# Reading a minibinder's interface with a bacterial carrier domain-containing protein

The target is a carrier domain-containing protein from bacteria.

Target sequence: MNKQHVIDDLYLIMKDDMQLPHMDQFHANARLNQDLYLDSVQFLQLLLNLELKKGYNIPDDALSGEAFVSVDSLAEFLLSLQQEAV

Starting minibinder: GSQDIKDVIDYLDKYADPKDQTIIDIKEVLKAIKKAVDEDSKDSIDEGKDKINNFFDNVPRDDLIELVKLLKKDKKIWTKFVISVFAFYNHINQ

Structure prediction before any mutation:
């Protein structure tokens, strides 16, 4: 599994499961809040989809860190969780 | 359901700081959502809509994260909170 596959999965979650507007602005360096308009409600939706639908176990410290700043930072973080589970 | 919302309110009453403005605000949102679910009236739904939108429009991200951390200490409570809030939020934004 590589980072691009995680980015592609994030695209499908945000587009299909969350139905976020402005998905034409999705790219690796897109900032979740500033570029994709992920506000407080959508942040909770994203967390719900990652934990309950995709089975990630996101540590509480990650919520206040750099993981949820951009698509790239979130994909890198999620990739690290997959590798640690092995 | 309405009992799930009450369970979340009860959890916050037991474990959260009652003077924390974010806790006060989210409890008012949850009470308004519960009233809207129970009464299913235009006025109660409109009140719930106003409270949920005002809360999420104004809550600082760091305060929201601390609320999430508190709720996640009990996975059942966290699940009840998220499902109840999003069921209502999606209903009012159709």
């Amino acid at each position: 599994m590589n980072k691009q596959h995680v980015i592609d999965d994030l695209y499908l979650i945000m587009k299909d499961d969350m139905q976020l507007p402005h998905m034409d602005q999705f790219h690796a360096n897109a900032r979740l809040n500033q570029d994709l308009y992920l506000d407080s409600v959508q942040f909770l939706q994203l967390l719900l989809n990652l934990e309950l639908k995709k089975g990630y176990n996101i540590p509480d410290d990650a919520l206040s860190g750099e993981a949820f700043v951009s698509v790239d930072s979130l994909a890198e973080f999620l990739l690290s969780l997959q590798q640690e589970a092995v | 359901g309405s009992q799930d919302i009450k369970d979340v309110i009860d959890y916050l009453d037991k474990y959260a700081d009652p003077k924390d403005q974010t806790i006060i605000d989210i409890k008012e949102v949850l009470k308004a959502i519960k009233k809207a679910v129970d009464e299913d009236s235009k006025d109660s739904i409109d009140e719930g809509k106003d409270k949920i939108n005002n809360f999420f429009d104004n809550v600082p991200r760091d305060d929201l994260i601390e609320l999430v951390k508190l709720l996640k200490k009990d996975k059942k409570i966290w699940t009840k909170f998220v499902i109840s809030v999003f069921a209502f939020y999606n209903h009012i934004n159709q």

Every structure and binding effect described here is a computed prediction, and none is an experimental measurement.

## The far end of helix 5

The first candidate carries F86N, on the binder's helix 5, where the phenylalanine lies against the target's V41, L44, Q45 and L48. By the score it is far superior to the start, and it becomes the incumbent, the best design so far and the base for the next mutation.

N86 touches only Q45, while the binder's helix 4 gains contacts: L64 meets the target's F43, and V68 and K69 meet its L63, with K69 leaving target D60. The bulky ring may have been keeping the rest of the binder from settling.

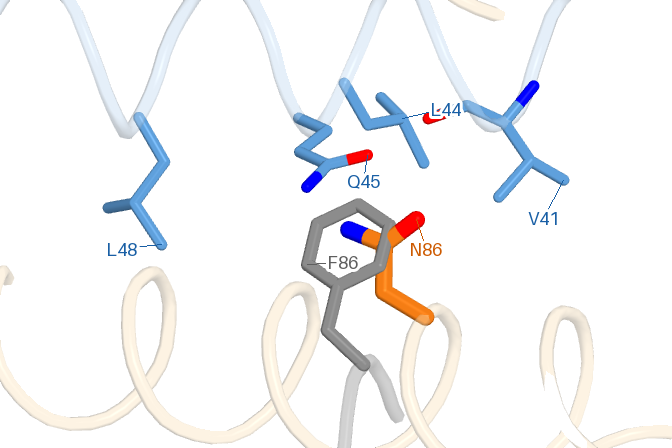
F86N beside target V41, L44, Q45 and L48, with the old side chain in gray, the new one in orange and the target's residues in blue. The close-ups each come from a single predicted structure, whose polar contacts are dashed; the discussion ignores those that don't recur across predictions.

One turn along, Y89F removes the hydroxyl from a tyrosine that rests on the target's V41 and hydrogen bonds to its D39. This candidate is inferior to the incumbent. The ring still meets V41, but the hydrogen bond is gone and several helix 4 contacts slip. The hydroxyl probably helps anchor this end of the interface.

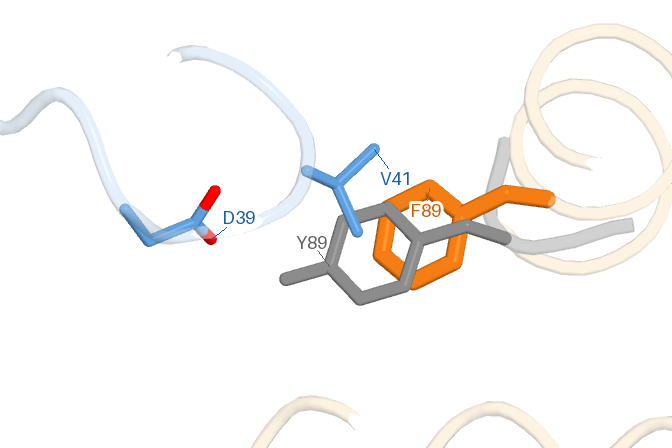
Y89F with target D39 and V41.

## Helix 4 and the target's loop

R61H puts a histidine on helix 4 in place of an arginine that leans on the target's F43. The score is about the same, so R61 stays. Histidine keeps F43 and also reaches the target's G65, but with binder contacts both gained and lost elsewhere, the changes seem to add up to little.

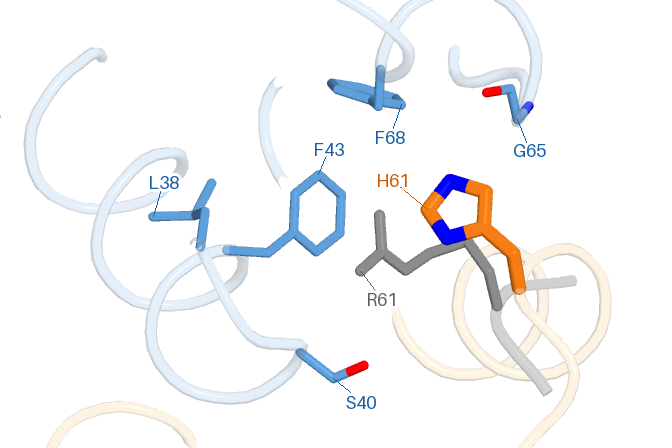
R61H among target L38, S40, F43, G65 and F68.

Next comes K69Y, at a lysine that lies against L63 in a target loop. The result is far inferior by the score. Tyrosine touches both D60 and L63 of that loop, yet the binder's K72 loses L63 and its K73 loses a salt bridge to D60. A rigid ring here may crowd the loop away from those lysines.

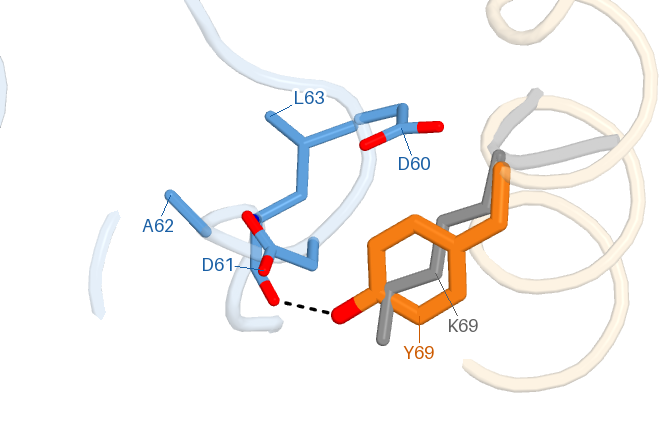
K69Y next to target D60, D61, A62 and L63.

## The middle of the interface

F81Y adds a hydroxyl to a helix 5 phenylalanine that contacts the target's L44. It scores as far inferior, and the prediction gives no reliable placement for the binder, so there are no new contacts to read. One plausible cause is that the hydroxyl lands in a nonpolar space without a hydrogen-bonding partner.

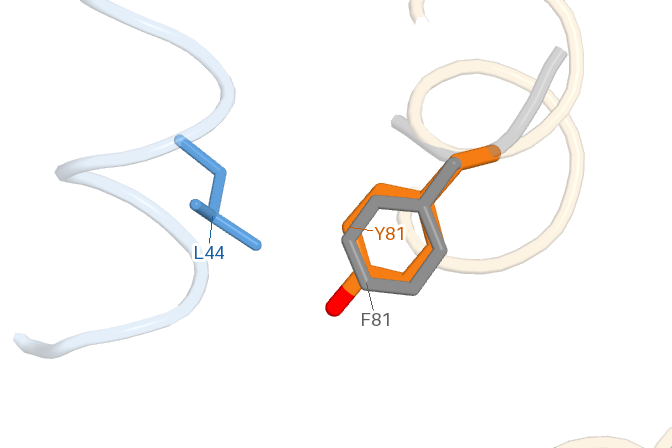
F81Y laid onto the earlier design's pose, with target L44.

The neighboring valine touches the target's L44 and L48, and V82S exchanges it for a small polar residue. This too is far inferior to the incumbent, with the bound arrangement left uncertain. Serine offers the two leucines less nonpolar surface and brings a hydroxyl that is costly to bury; either could be responsible.

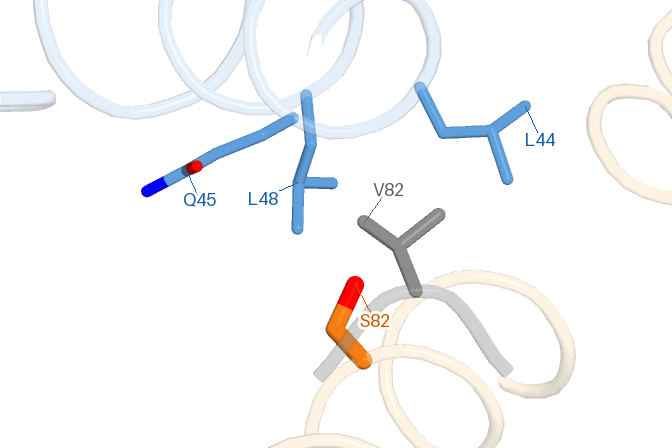
V82S superimposed on the earlier design's pose, near target L44, Q45 and L48.

On helix 4, I65N replaces an isoleucine that sits against the target's F43, L63 and S64. By the score the candidate is far inferior, and no trustworthy complex emerges. Asparagine is close to isoleucine in size, which suggests that the trouble is a polar amide between two hydrophobic target side chains.

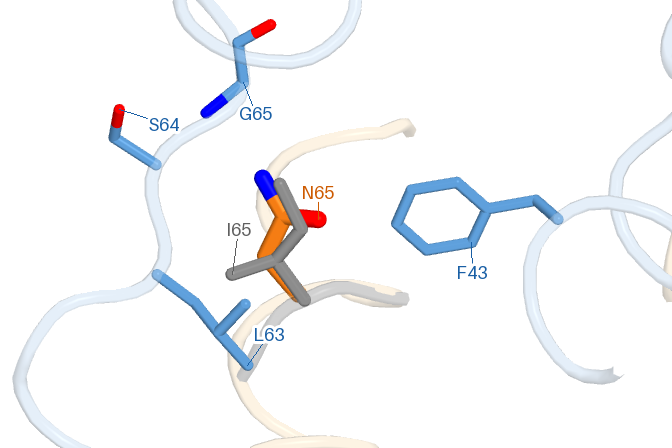
I65N placed on the earlier design's pose, with target F43, L63, S64 and G65.

F81R returns to the phenylalanine on the target's L44, this time with a long, charged side chain. The outcome is far inferior, and again the binder cannot be placed with confidence. Together with the tyrosine result, this points to a position that tolerates polar groups poorly, whether because of the interface or the binder's own fold.

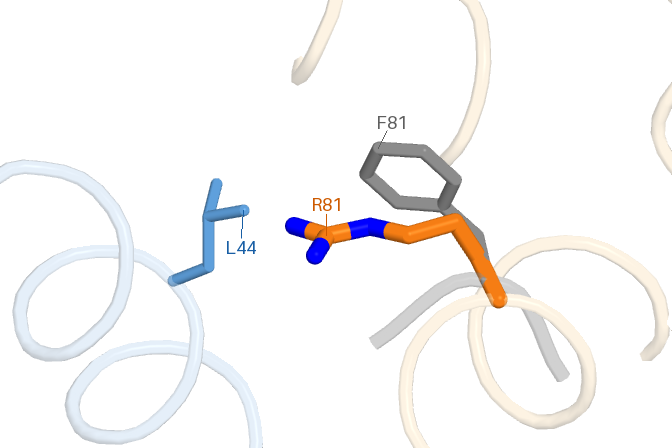
F81R overlaid on the earlier design's pose, beside target L44.

From helix 3, the binder's F56 covers the target's S40, V41 and L44. Giving it a hydroxyl with F56Y yields a far inferior candidate whose docking is unresolved. The ring may fit too snugly to accept an extra polar atom, although there is no dependable structure to confirm it.

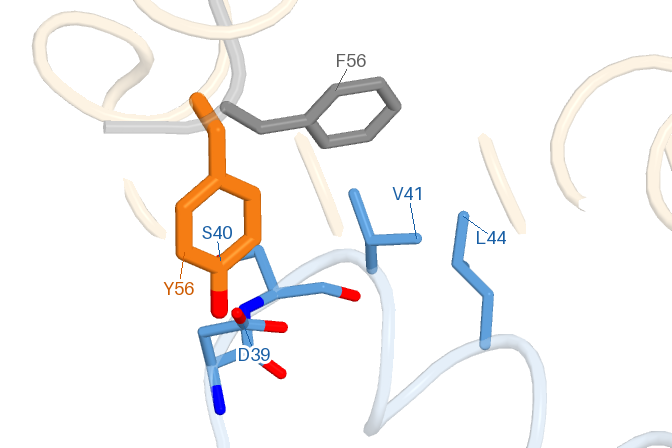
F56Y mapped onto the earlier design's pose, with target D39, S40, V41 and L44.

I65F tries an aromatic ring where isoleucine meets the target's F43, L63 and S64. The score marks it as inferior. Phenylalanine keeps those partners and adds the target's G65 and F68, but the binder's L64 comes off target F43 and L44, and its K72 comes off target L63. The larger side chain appears to win its contacts at its neighbors' expense.

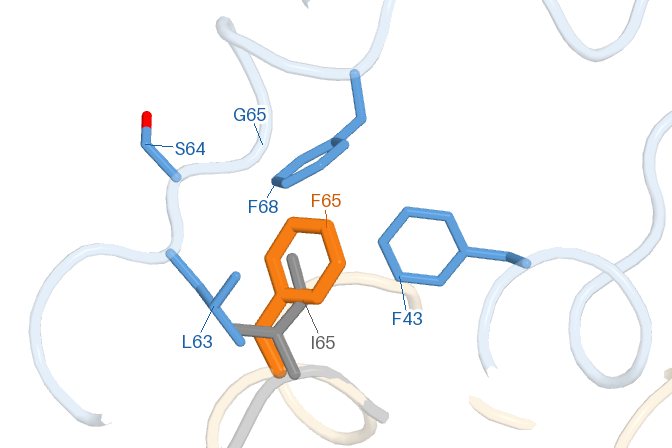
I65F among target F43, L63, S64, G65 and F68.

V82A trims the valine that touches the target's L44 and L48. It comes out roughly level with the incumbent, and valine is retained. Alanine holds on to L48 alone, and the binder's I83 joins it there, among other shifts. Since alanine is smaller than serine and is tolerated, the serine result more likely reflects polarity than lost bulk.

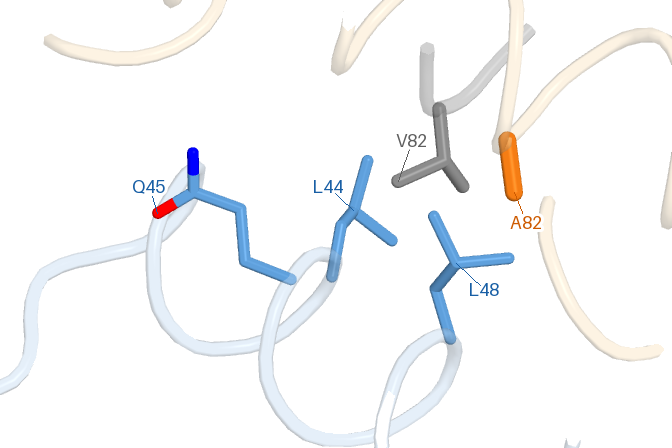
V82A with target L44, Q45 and L48.

## The start of helix 4

R61F revisits the arginine resting on the target's F43. This candidate is superior by the score and becomes the incumbent, now F86N/R61F.

F61 lies against the target's F43, G65 and F68, and the binder's I65 also gains F68, although its L64 loses target L44. A nonpolar ring plausibly suits a patch framed by two target phenylalanines. Histidine, smaller and more polar, does not itself reach F68, which may be why it makes no difference.

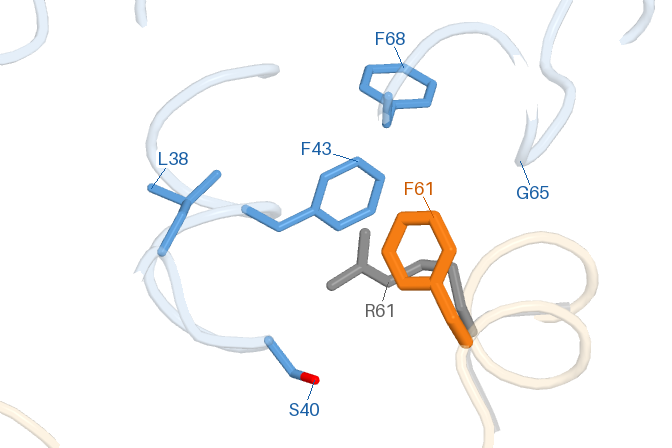
R61F among target L38, S40, F43, G65 and F68.

## Along the face of helix 5

V85F enlarges a valine that only grazes the target's V41. Against the new incumbent it is far inferior. The ring reaches the target's L44, but the binder's V82 loses that same leucine, its N86 loses target Q45, and its I65 loses target F68. As with phenylalanine at 86, bulk on this stretch of helix probably props the surfaces apart.

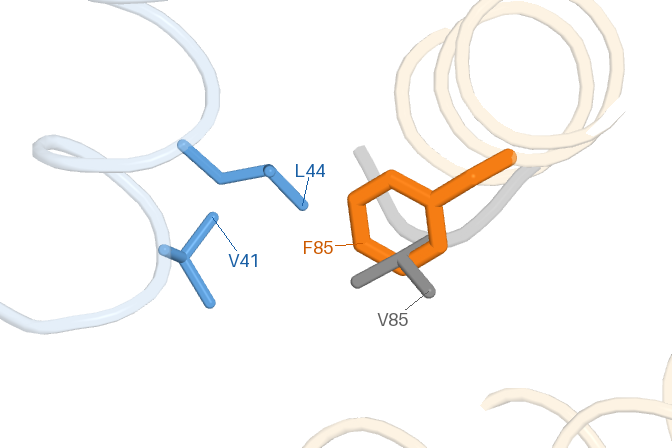
V85F beside target V41 and L44.

N86V changes the asparagine introduced earlier, whose sole partner is the target's Q45. Valine proves superior by the score and is carried forward, making the incumbent R61F/F86V relative to the start. It also touches only Q45, so the contacts do not explain the gain. A compact nonpolar side chain may simply be easier to bury than an amide, while avoiding the bulk of phenylalanine.

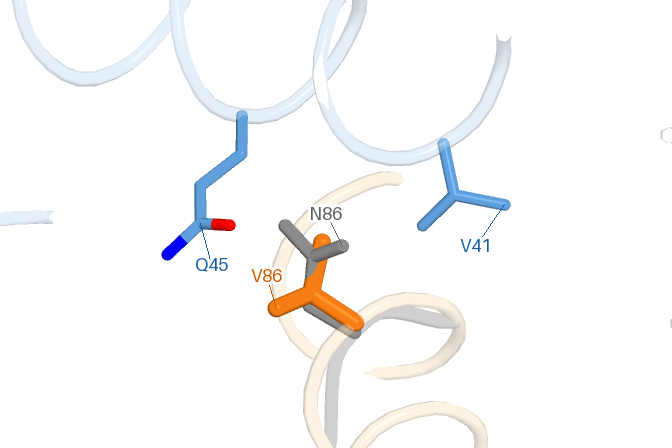
N86V with target V41 and Q45.

At the other end of the helix, W78Y replaces a tryptophan that spans the target's L44, L47 and L48 and hydrogen bonds to its E51. The candidate is inferior. Tyrosine retains only L48, and the binder's F81 and V85 lose their contacts with target L44 and V41, respectively. The indole seems to combine a broad surface with a well-placed donor in a way tyrosine cannot match.

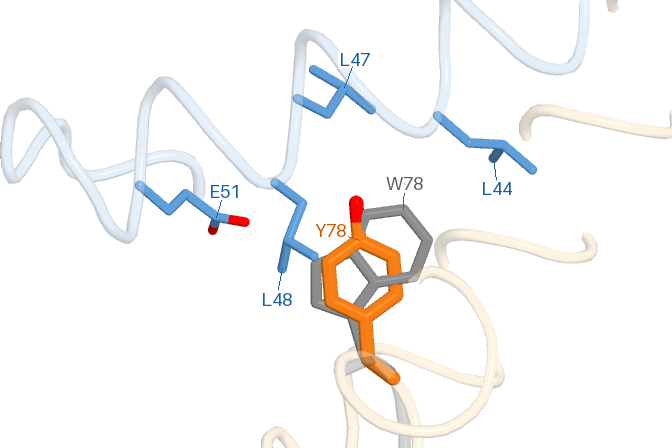
W78Y against target L44, L47, L48 and E51.

## The rim around the target's E51 and D60

K69S shortens the lysine lying on the target's L63. The score is essentially unchanged, and the incumbent stands. Serine trades that contact for a hydrogen bond to the backbone of target D60, against which the binder's K73 now also rests. It looks like an even exchange.

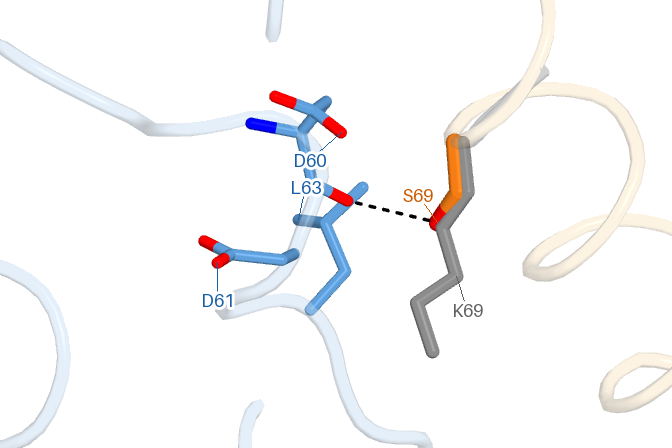
K69S near target D60, D61 and L63.

T79I makes a helix 5 threonine that contacts the target's L48 more hydrophobic. The two designs score about alike, so threonine remains. Isoleucine merely brushes the target's L48 and L52, probably burying too little surface to matter.

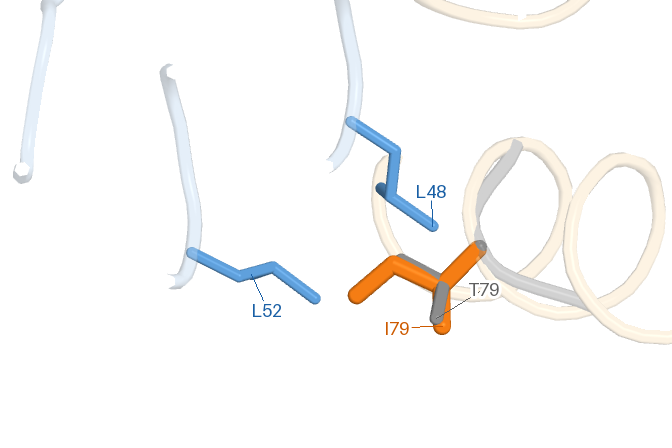
T79I with target L48 and L52.

K69L offers a branched, nonpolar replacement for the lysine on the target's L63. By the score, it is inferior to the incumbent. Leucine touches target D60 and L63, but the binder's V68 and K72 both lose L63. Tyrosine here also separates K72 from L63, whereas serine does not, suggesting that width at 69 matters more than charge.

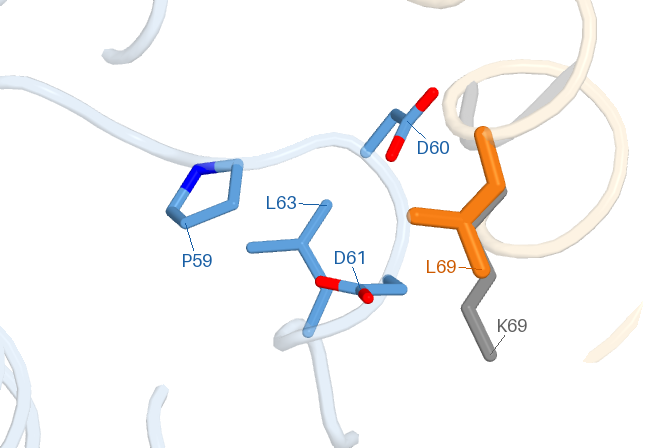
K69L beside target P59, D60, D61 and L63.

K72E reverses the charge of a helix 4 lysine that forms a salt bridge with the target's E51, hydrogen bonds to the backbone of its I58, and lies along I58, D60 and L63. This candidate ranks as inferior. Glutamate keeps only the D60 contact and puts a negative charge near E51. The binder's K75 picks up a salt bridge to E51, apparently too little to offset the repulsion and the lost contacts.

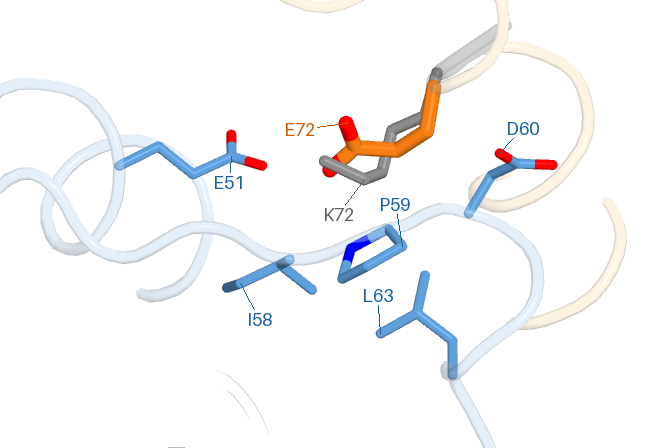
K72E among target E51, I58, P59, D60 and L63.

## The whole interface

The best design overall is R61F/F86V, far superior to the start by the score and with a confidently predicted interface.

Final sequence: GSQDIKDVIDYLDKYADPKDQTIIDIKEVLKAIKKAVDEDSKDSIDEGKDKINNFFDNVPFDDLIELVKLLKKDKKIWTKFVISVVAFYNHINQ

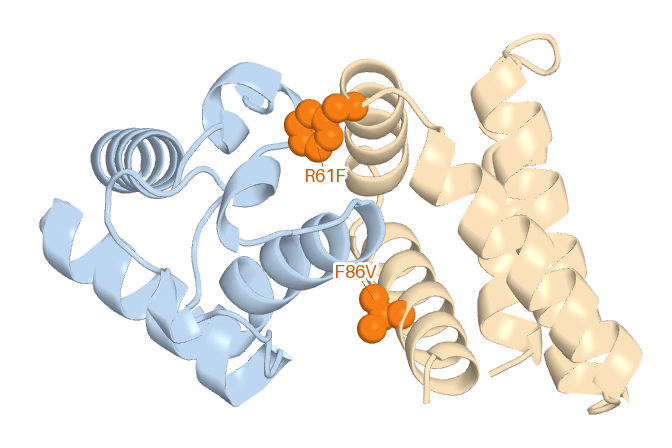
The final complex, with the target in pale blue, the binder in pale orange and the side chains changed by R61F/F86V as orange spheres.

The predictions favor a binder that covers the target's hydrophobic helical surface, from V41 to L48, with closely fitted nonpolar side chains. On the binder, that means phenylalanine at 56 and 81, tryptophan at 78, and valine or alanine at 82. Phenylalanine at 61 and isoleucine at 65 extend the cover across the target's F43, L63 and F68. Position 86 does best with compact valine, and 85 favors valine over phenylalanine.

Around this center, the favored design meets the target's acidic residues with donors and positive charges: binder Y89 pairs with target D39, W78 and K72 with target E51, and K73 with target D60. There is some freedom at binder positions 69, where lysine and serine score alike, and 79, where threonine and isoleucine do.

The predictions disfavor added polar groups at binder positions 56, 65, 81 and 82, a negative charge at 72, and loss of the hydroxyl at 89. They also disfavor phenylalanine at 65, 85 or 86 and wide side chains at 69, where a residue can touch more of the target while its neighbors touch less.